# An antibody against a YozE SAM-like fold: reasoning through the interface

How does a binder hold a helical surface that mixes opposite charges with aromatic rings? The target is a YozE SAM-like fold from Sphingobium. The face in question offers lysines, which call for negative partners, and glutamates and an aspartate, which call for positive ones. It also presents a tryptophan and a tyrosine, whose broad rings reward close packing, and asparagine and serine, which are small and polar. A binder has to satisfy all of these at once, so each mutation below poses a question of charge, size, polarity or aromaticity.

No laboratory measurement of affinity supports anything said here about binding: the structures and the outcomes alike are computed predictions.

Target sequence: MEHAGPAQFAAGKKPPFGQWLIEQDKRTGAIGDLAKHARADRAFPRNGGVKDVWKRLNSIQVESEIYDAMEEAELDYLAL

The binder is an antibody Fv, a heavy-chain and a light-chain variable domain. Residues are numbered sequentially along each chain, not by an antibody scheme.

Starting antibody, the first parent sequence: VH: QVQLKESGPGLVAPSQSLSITCTVSGFFGILSAVNWVRQPPEKGLEWLGMIAYDGSTSYNSALKSRLSITKDNSKSQVFLKMNSLQTDDTARYYCAMEGRYLPLAYWGQGTLVTVSA VL: NIMMTQSPSSLAVSAGEKVTMSCKSSQSLYDEDEDDDALAWYQQKPGQSPKLLIYWASDRHSGVPDRFTGSGSGTDFTLTINSVQTEDLAVYYCHQTYSGSTFGGGTKLEIK

Co-folded model of the target and the binder:
């Protein structure tokens, strides 16, 4: 799968970031690893936005690799 | 672990310029920013300005004409320059980093700058 | 420019007592886009760098004891220490990042 074009989603109708992220767990690379981390977290905000996920990661002091992956994931999500 | 360390001149003569380097190790995110904060002896904290990873800057309006914040991302270094120092610029100068949706969670130990003839 | 006013400037209490301190801003700190107040609290113990305690008005930073509680919204904010410990001797600063960045003048807490 290459990328989402402008018409892949109706304006304002993409899923909440938390829900989108946990569904990326089959991707290879940093975002896939982050998605697996998120699926394992019982307190993960699955219906939360980008801010809610950042607040969760900040509250549990994740490793820098997870912060790096989250920055990448946020940029991917915004490009949808 | 994110760590910040300031390196500065210690003693500076009045009317001269101050240059301080902040070295960031561990993590300096592309959605993060480094802030400069000073504290005169036995006084409160004063925000000076910030620089984001993309190079955008913001400054304390009262000090803006004397301040310049720059960076070198390849070295994970941020630089503070302050011109026309006077004795009341004597303070401990801190760099501190904000994260995404997280304010100043990471602070250096600060470096003391004394402005004296 | 947003002005931040803290009160009292200092206070002294015995260990185990409840402490409240006030932070007031000259403008609302409510960020409509984030649906939250851009207000943080910092603790600075003697000889140390400031440490983040509370952000978004009420969220405790990692490792901060639950005796620290932030509350309030808009222009009026409170830091409460439920049962003060001797290690809580510090100056406490509020900090706004809604527009630019401004620290309050601080509240010095002493333990009798």
């Amino acid at each position: 799968m290459e990328h989402a074009g402008p018409a892949q989603f109706a304006a304002g109708k993409k899923p909440p970031f938390g829900q989108w992220l946990i569904e990326q767990d089959k991707r290879t690379g940093a975002i896939g690893d982050l998605a697996k981390h998120a699926r394992a977290d019982r307190a993960f905000p699955r219906n939360g936005g980008v801010k809610d996920v950042w607040k969760r990661l900040n509250s549990i002091q994740v490793e820098s690799e997870i912060y790096d992956a989250m920055e990448e994931a946020e940029l991917d999500y915004l490009a949808l | 672990q994110v760590q910040l360390k300031e390196s500065g001149p210690g003693l500076v003569a009045p009317s001269q310029s101050l240059s301080i380097t902040c070295t960031v190790s561990g993590f300096f995110g592309i959605l993060s920013a480094v802030n400069w904060v000073r504290q005169p002896p036995e006084k409160g904290l004063e925000w000076l300005g910030m620089i984001a990873y993309d190079g955008s800057t913001s400054y304390n309006s009262a000090l803006k004409s004397r301040l310049s914040i720059t960076k070198d991302n390849s070295k994970s270094q941020v630089f503070l320059k302050m011109n026309s120092l006077q004795t009341d610029d004597t303070a401990r100068y801190y760099c501190a980093m904000e994260g995404r949706y997280l304010p100043l969670a990471y602070w250096g130990q600060g470096t003391l700058v004394t402005v004296s003839a | 420019n947003i002005m931040m006013t803290q009160s009292p400037s200092s206070l002294a209490v015995s260990a185990g007592e409840k402490v409240t301190m006030s932070c007031k801003s000259s403008q609302s700190l409510y960020d409509e886009d984030e649906d939250d107040d851009a207000l943080a609290w910092y603790q600075q113990k003697p000889g140390q760098s400031p440490k983040l305690l509370i952000y978004w008005a009420s969220d405790r930073h990692s490792g901060v004891p639950d005796r620290f509680t932030g509350s309030g919204s808009g222009t009026d904010f409170t830091l409460t220490i439920n049962s003060v410990q001797t290690e809580d001797l510090a100056v406490y600063y509020c900090h706004q990042t809604y527009s630019g960045s401004t620290f309050g003048g601080g509240t010095k807490l002493e333990i009798k």

1. What happens when heavy-chain p.Tyr101Ser, in CDR-H3, is combined with light-chain p.Asp36Asn, in CDR-L1, and light-chain p.Tyr55Lys, in the framework? The trio is predicted to weaken binding greatly, and the parent sequence stays. In the parent, Tyr101 packs against target Val50, Lys51 and Trp54, Asp36 forms salt bridges with target Lys51 and Lys55, and Tyr55 only grazes Lys55 and Asn58. The variant gets no reliable pose, so its own contacts cannot be read. Asparagine has no charge to offer the two lysines, which may be part of the loss, but the round does not separate the three mutations.

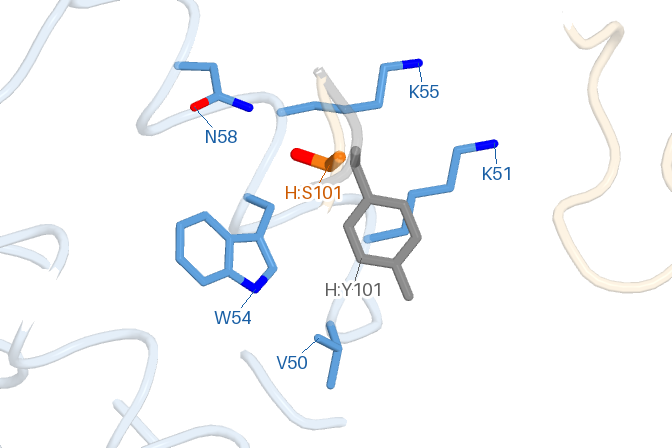
Heavy-chain p.Tyr101Ser laid onto the earlier design's pose, with the old side chain gray, the new one orange and target residues Val50, Lys51, Trp54, Lys55 and Asn58 blue. Only one of the repeated predictions is pictured each time, with dashes for its possible hydrogen bonds; the text goes by what most predictions agree on, which may be fewer bonds.

2. Can heavy-chain p.Phe27Lys, in CDR-H1, heavy-chain p.Tyr101Lys and light-chain p.Ser62Phe, in CDR-L2, work together? By a wide margin, the calculation disfavors them, and none is carried forward. Phe27 starts out against target Ser64, Tyr67, Asp68 and Glu71, Tyr101 covers Val50, Lys51 and Trp54, and Ser62 hydrogen-bonds to target Gln61. None of the replacements can be placed with confidence. One plausible factor is that lysine, at both heavy-chain positions, gives up an aromatic ring that lies against the target.

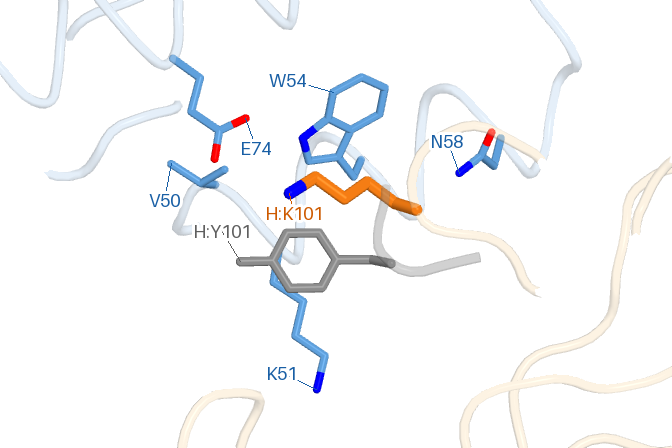
Heavy-chain p.Tyr101Lys, shown with target residues Val50, Lys51, Trp54, Asn58 and Glu74.

3. Does a gentler change at position 27 fare differently, with heavy-chain p.Phe27Tyr joined by light-chain p.Asp36Ser and light-chain p.Tyr55His? This combination, too, is predicted to weaken binding severely, so the parent sequence is kept. Tyrosine retains the ring that Phe27 lays against Ser64, Tyr67, Asp68 and Glu71 and adds a polar group. Serine, however, cannot replace the negative charge that Asp36 holds toward Lys51 and Lys55, a likely contributor. Tyr55 has little contact to lose. With no dependable pose for the variant, the blame cannot be divided.

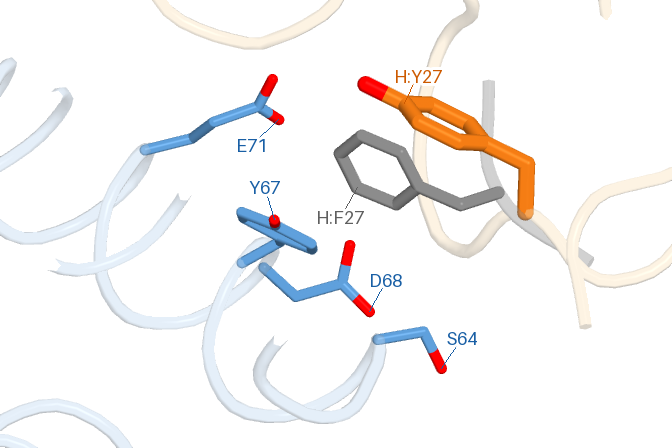
Heavy-chain p.Phe27Tyr laid onto the earlier design's pose, with target residues Ser64, Tyr67, Asp68 and Glu71.

4. What if the mutations are heavy-chain p.Leu102Gln, in CDR-H3, and light-chain p.Tyr55Trp? The pair is disfavored by the calculation, plainly though not drastically, and the parent sequence does not change. Leu102 rests on target Asn58, while Tyr55 makes only marginal contact with Lys55 and Asn58. Glutamine is more polar than leucine and tryptophan is larger than tyrosine, but the modelled position of the variant is too uncertain to show whether either difference matters.

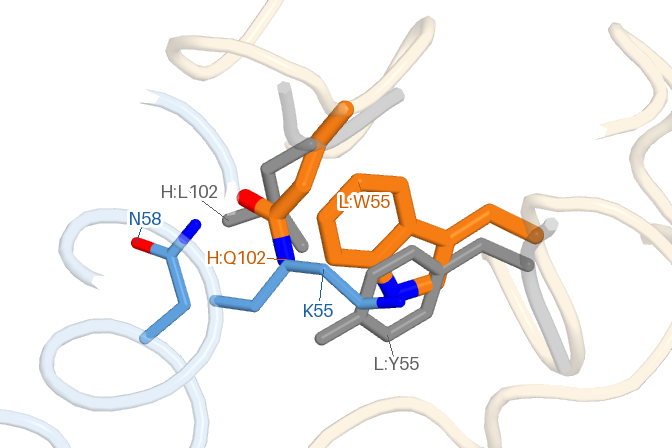
Light-chain p.Tyr55Trp and heavy-chain p.Leu102Gln, with target residues Lys55 and Asn58.

5. Heavy-chain p.Tyr101Phe removes a single hydroxyl group; what is its fate alongside heavy-chain p.Gly26Thr, in CDR-H1? Binding is predicted to weaken sharply, and both mutations are dropped. Gly26 has no steady contact with the target, whereas Tyr101 packs on Val50, Lys51 and Trp54. Phenylalanine keeps the aromatic ring needed for such packing, so the old contacts give no clear reason for so large a loss. Nor does the new model, which is not trustworthy enough to read. Either mutation, or the pairing, could be responsible.

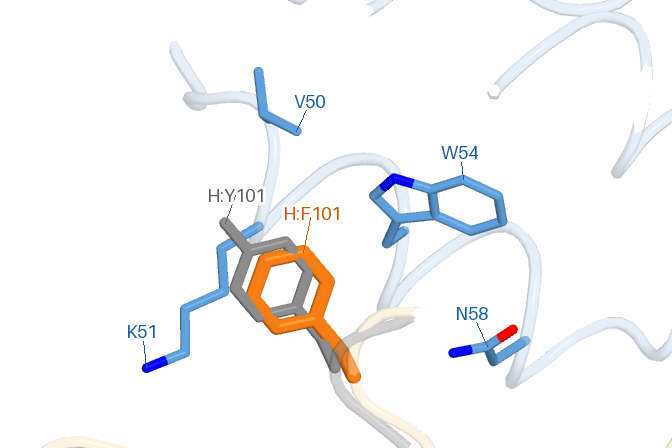
Heavy-chain p.Tyr101Phe, with target residues Val50, Lys51, Trp54 and Asn58.

6. Does heavy-chain p.Tyr101Ser do better with a different partner, light-chain p.Glu34Gln in CDR-L1? The calculation disfavors this pair strongly as well, leaving the parent sequence in place. Glu34 packs on target Lys51 and reaches it through a backbone hydrogen bond, which does not itself depend on the side chain. Serine is far smaller than tyrosine and has no ring to cover Val50, Lys51 and Trp54, so lost packing is a reasonable suspicion. The variant's pose is too unsure to confirm it.

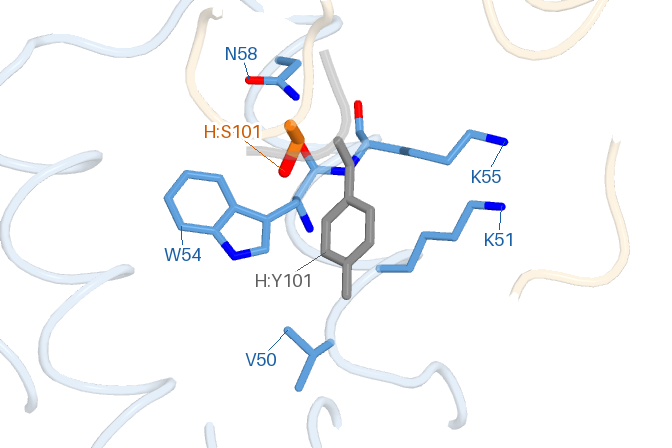
Heavy-chain p.Tyr101Ser laid onto the earlier design's pose, with target residues Val50, Lys51, Trp54, Lys55 and Asn58.

7. How does the antibody respond to heavy-chain p.Gly26Ser, heavy-chain p.Leu102Arg and heavy-chain p.Tyr106Leu, the last two in CDR-H3? The three together are predicted to weaken binding by a large amount, and the parent sequence carries on unaltered. Of the original residues, only Leu102 packs firmly, against Asn58. Tyr106 brushes Tyr67, and Gly26 has no lasting contact. Arginine brings length and positive charge where a greasy side chain sat, which may be unwelcome, but no confident placement exists to test the idea.

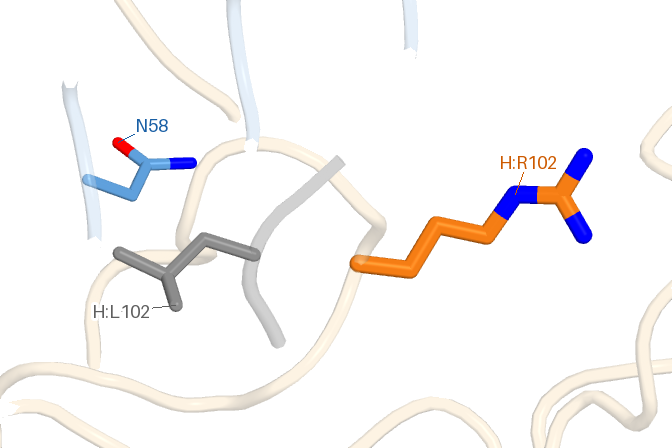
Heavy-chain p.Leu102Arg laid onto the earlier design's pose, with target residue Asn58.

8. Target Lys51 is positive, so might a negative residue beside it help, as in heavy-chain p.Tyr101Glu, made here with heavy-chain p.Leu102Val? The calculation disfavors the pair heavily, and neither mutation is retained. Tyr101 packs on Lys51 but also on Val50 and Trp54, and glutamate has no aromatic surface to offer them. That may outweigh any attraction to the lysine. Valine stays greasy at 102 but is smaller than the leucine that rests on Asn58. The variant yields no settled pose, so the two effects remain entangled.

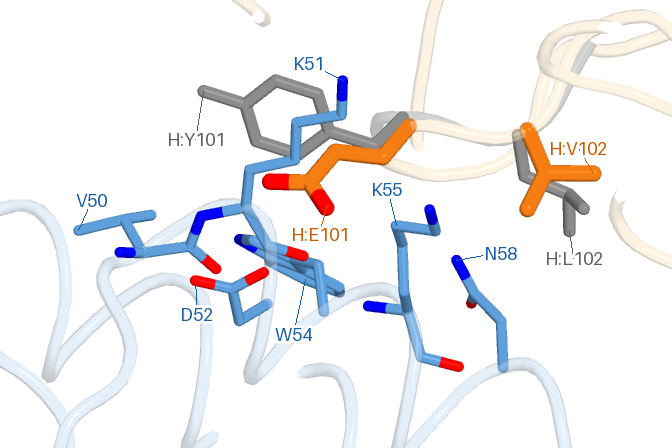
Heavy-chain p.Tyr101Glu and p.Leu102Val laid onto the earlier design's pose, with target residues Val50, Lys51, Asp52, Trp54, Lys55 and Asn58.

9. What follows when only the light chain changes, through p.Glu34Ala, p.Asp59Glu and p.Ser62Asp? A large loss of binding is predicted, and the parent sequence survives. Glu34 contacts Lys51, Asp59 in CDR-L2 forms a salt bridge with target Lys55, and Ser62 hydrogen-bonds to Gln61. Glutamate preserves the negative charge at 59, so lost charge there cannot be the explanation. Alanine, by contrast, strips away most of the side chain that packs on Lys51, which may count against it. The model offers no firm new contacts to decide the matter.

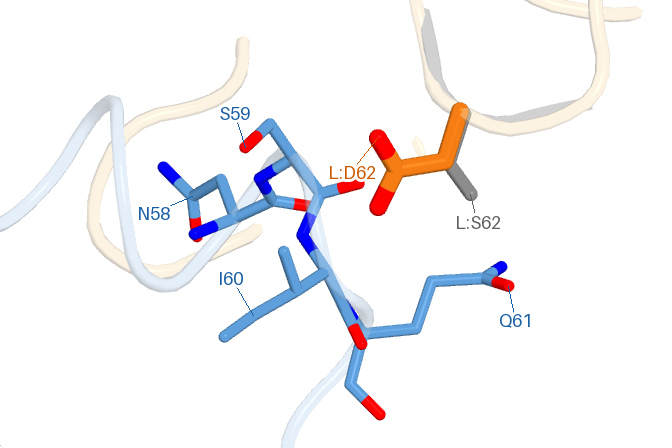
Light-chain p.Ser62Asp laid onto the earlier design's pose, with target residues Asn58, Ser59, Ile60 and Gln61.

10. Would a larger ring serve, with heavy-chain p.Tyr101Trp accompanied by heavy-chain p.Arg100Gln, in CDR-H3, and light-chain p.Asp36Leu? Once more binding is predicted to weaken profoundly, and the parent sequence remains. Arg100 packs on Trp54, makes a backbone hydrogen bond to Asn58 and forms a salt bridge with Glu74, while Asp36 bridges Lys51 and Lys55. Glutamine and leucine are uncharged, so neither can maintain those salt bridges, a probable cost. Whether tryptophan itself suits position 101 stays hidden, since the variant cannot be positioned reliably.

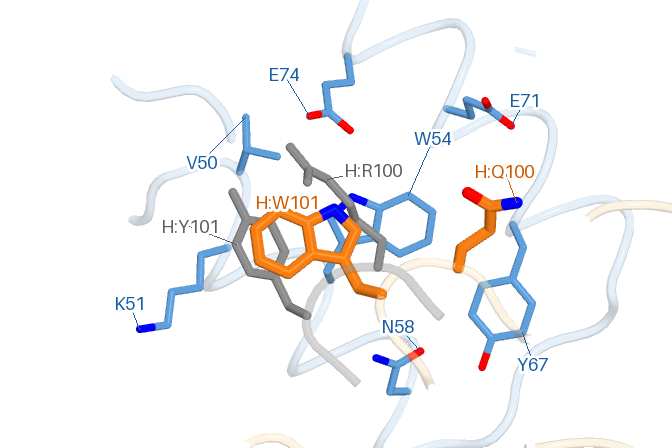
Heavy-chain p.Tyr101Trp and p.Arg100Gln, with target residues Val50, Lys51, Trp54, Asn58, Tyr67, Glu71 and Glu74.

11. What do two glutamines do, heavy-chain p.Tyr101Gln and light-chain p.Asp59Gln? They are strongly disfavored by the calculation, and the parent sequence goes on without them. One replaces the ring lying on Val50, Lys51 and Trp54; the other replaces the acid that pairs with Lys55. Glutamine is neither aromatic nor charged, so it plausibly falls short in both places. The uncertain pose leaves open which shortfall matters more.

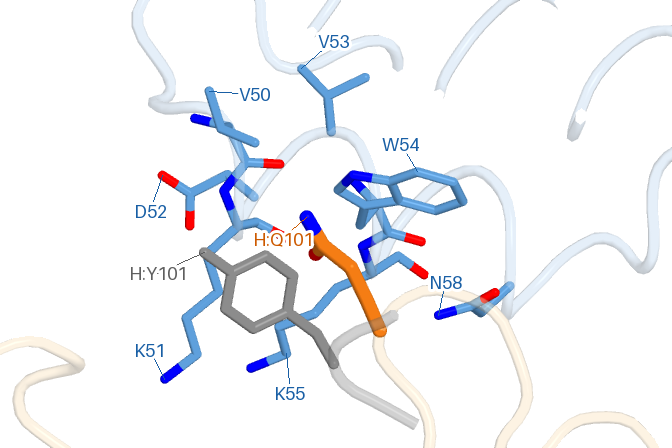
Heavy-chain p.Tyr101Gln laid onto the earlier design's pose, with target residues Val50, Lys51, Asp52, Val53, Trp54, Lys55 and Asn58.

12. Can heavy-chain p.Phe27Val and heavy-chain p.Arg100Tyr be tolerated together? The prediction is a marked weakening, so both are set aside. Phe27 packs on Ser64, Tyr67, Asp68 and Glu71; valine is still greasy, but smaller and not aromatic. Arg100 contacts Trp54, Asn58 and Glu74. Tyrosine could in principle pack on Trp54, but it lacks the positive charge that pairs with Glu74, which may explain some of the loss. No trustworthy variant contacts are available.

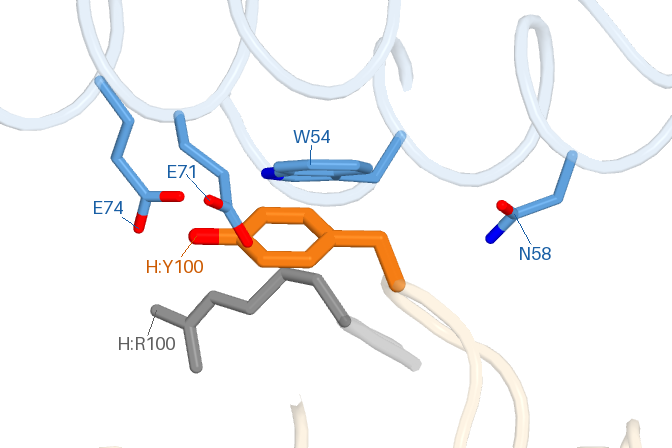
Heavy-chain p.Arg100Tyr laid onto the earlier design's pose, with target residues Trp54, Asn58, Glu71 and Glu74.

13. What is the effect of heavy-chain p.Gly29Arg and p.Leu31Ser, both in CDR-H1, with light-chain p.Glu34Asp? Binding is predicted to be essentially unchanged, and the parent sequence is not replaced. This time the new contacts can be read. Ser31 keeps the backbone hydrogen bond to Glu71 and adds another hydrogen bond to it, in place of leucine's packing. Arg29 merely skims Glu71, as Gly29 did, and Asp34 slips to a faint touch on Lys51. Elsewhere, Phe27 loses its packing on Ser64, Tyr67 and Asp68, while heavy-chain Phe28 gains Ser64. Gains and losses may roughly cancel.

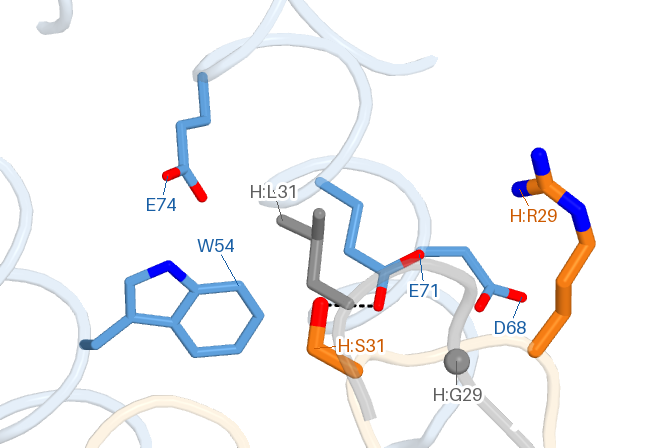
Heavy-chain p.Leu31Ser and p.Gly29Arg, with target residues Trp54, Asp68, Glu71 and Glu74.

14. Heavy-chain p.Tyr101Phe returns, now with heavy-chain p.Leu31Tyr; what does this pairing do? It is predicted to strengthen binding greatly, and both mutations enter the new parent sequence. Leu31 had packed on Glu71 and held it through a backbone hydrogen bond. Tyr31 packs on Trp54, Glu71 and Glu74 and hydrogen-bonds to Glu74. Phe101 lies against the same Val50, Lys51 and Trp54 as Tyr101 did. The visible gain is therefore at position 31, where a larger aromatic side chain with a polar group probably suits this mixed surface, though the two mutations are not tested apart.

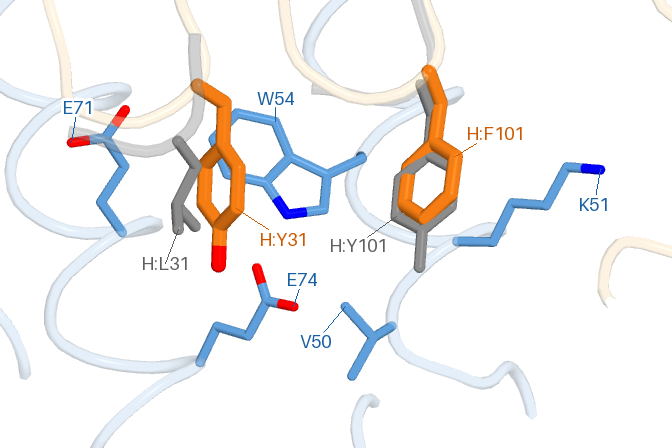
Heavy-chain p.Tyr101Phe and p.Leu31Tyr, with target residues Val50, Lys51, Trp54, Glu71 and Glu74.

15. From this new parent sequence, what do heavy-chain p.Ala33Lys, in CDR-H1, light-chain p.Glu34Asp and light-chain p.Tyr98Leu, in CDR-L3, achieve? The set is favored by the calculation, a plain improvement, and all three are carried forward. Yet the contacts hardly move. Asp34 preserves the backbone hydrogen bond to Lys51 that Glu34 made, and neither position 33 nor position 98 has a steady target contact before or after. The interface does not explain the gain, and no single mutation can claim it.

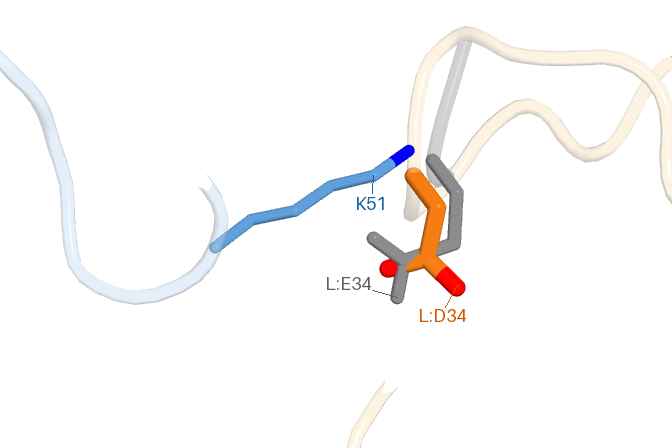
Light-chain p.Glu34Asp, with target residue Lys51.

16. What becomes of the updated parent sequence with heavy-chain p.Phe27Pro and light-chain p.Asp59Gly? The pair is predicted to weaken binding drastically, and the parent sequence holds. Pro27 still packs on Ser64 but loses Tyr67 and Asp68, and Gly59 has no steady contact where Asp59 had a salt bridge with Lys55. Glycine has no side chain to carry a charge, so the missing salt bridge is one likely cause, with the reduced packing at 27 another candidate.

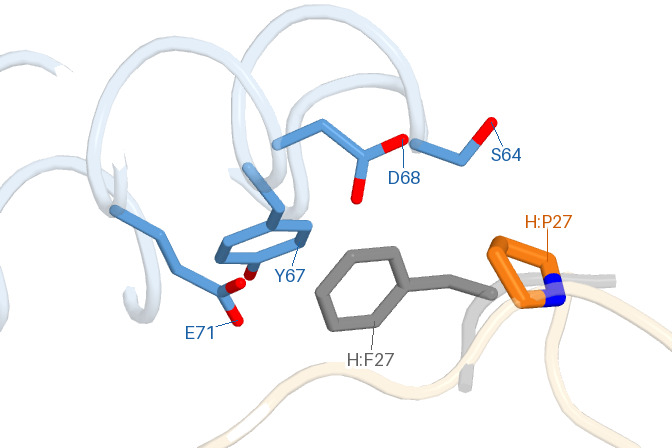
Heavy-chain p.Phe27Pro, with target residues Ser64, Tyr67, Asp68 and Glu71.

17. Finally, how do heavy-chain p.Ile30Phe, in CDR-H1, heavy-chain p.Phe101Ile and heavy-chain p.Tyr106Trp behave together? The calculation disfavors the trio by a wide margin, and the parent sequence stands. Phe30 retains the backbone hydrogen bond to Glu71 and the packing on Glu71 and Leu75. Ile101 still meets Trp54 but exchanges Val50 and Lys51 for Lys55, Trp106 loses a slight touch on Tyr67, and Arg100 loses its backbone hydrogen bond to Asn58. Isoleucine is greasy but not aromatic, which may be why it serves poorly at 101.

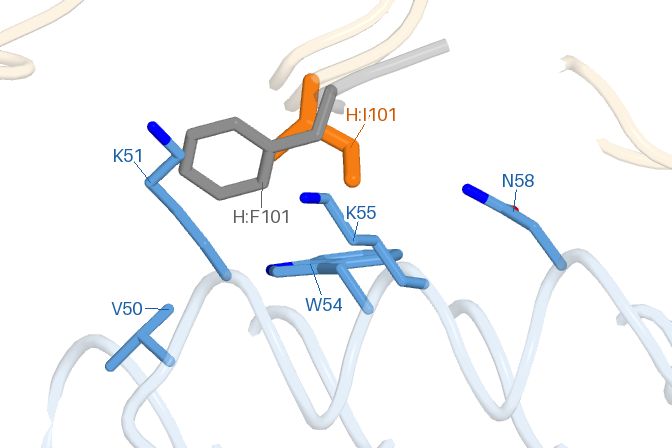
Heavy-chain p.Phe101Ile, with target residues Val50, Lys51, Trp54, Lys55 and Asn58.

The overall best design is the parent sequence as it stands after round 15. It carries heavy-chain p.Leu31Tyr, p.Ala33Lys and p.Tyr101Phe with light-chain p.Glu34Asp and p.Tyr98Leu. It is predicted to bind far better than the starting antibody, and its modelled interface is held with moderate confidence.

Final antibody: VH: QVQLKESGPGLVAPSQSLSITCTVSGFFGIYSKVNWVRQPPEKGLEWLGMIAYDGSTSYNSALKSRLSITKDNSKSQVFLKMNSLQTDDTARYYCAMEGRFLPLAYWGQGTLVTVSA VL: NIMMTQSPSSLAVSAGEKVTMSCKSSQSLYDEDDDDDALAWYQQKPGQSPKLLIYWASDRHSGVPDRFTGSGSGTDFTLTINSVQTEDLAVYYCHQTLSGSTFGGGTKLEIK

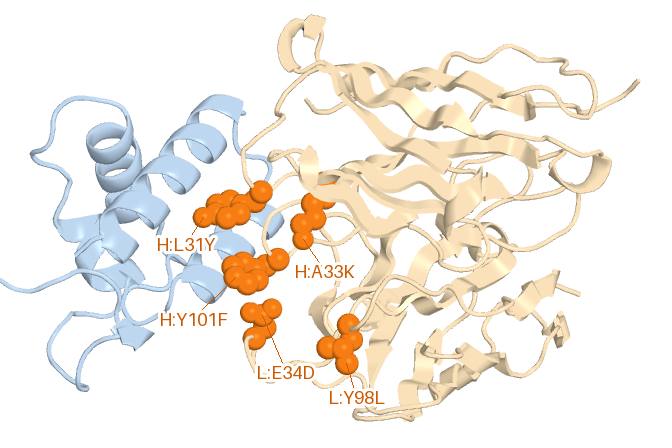
The whole final complex, with the target pale blue, the binder pale orange and the side chains that differ from the start as orange spheres.

What does this target want from a binder? The predictions favor an aromatic side chain at heavy-chain 101, against Val50, Lys51 and Trp54. Phenylalanine is part of the strongest gain, although it also appears in a losing pair, and serine, lysine, glutamate, glutamine and isoleucine appear only in losing combinations. Tryptophan there is unresolved. At heavy-chain 31, tyrosine is favored for reaching Trp54, Glu71 and Glu74, while serine came out level in company.

Charge should oppose charge. The predictions favor keeping positive Arg100 near Glu74, and negative light-chain Asp36 and Asp59 near Lys51 and Lys55. Every replacement at these three positions sits in a losing combination, including glutamate at 59, so charge alone may not be enough. Heavy-chain Phe27 and Leu102 are also best left alone, though Phe27 lost much of its packing in one round without a net predicted cost. At light-chain 34, aspartate is acceptable, whereas alanine and glutamine appear only in losses.

What to avoid, then, is trading the ring at 101 for a polar, charged or merely greasy side chain, or neutralizing the charged partners. These remain cautious lessons: every round combined mutations, so no position was tested alone.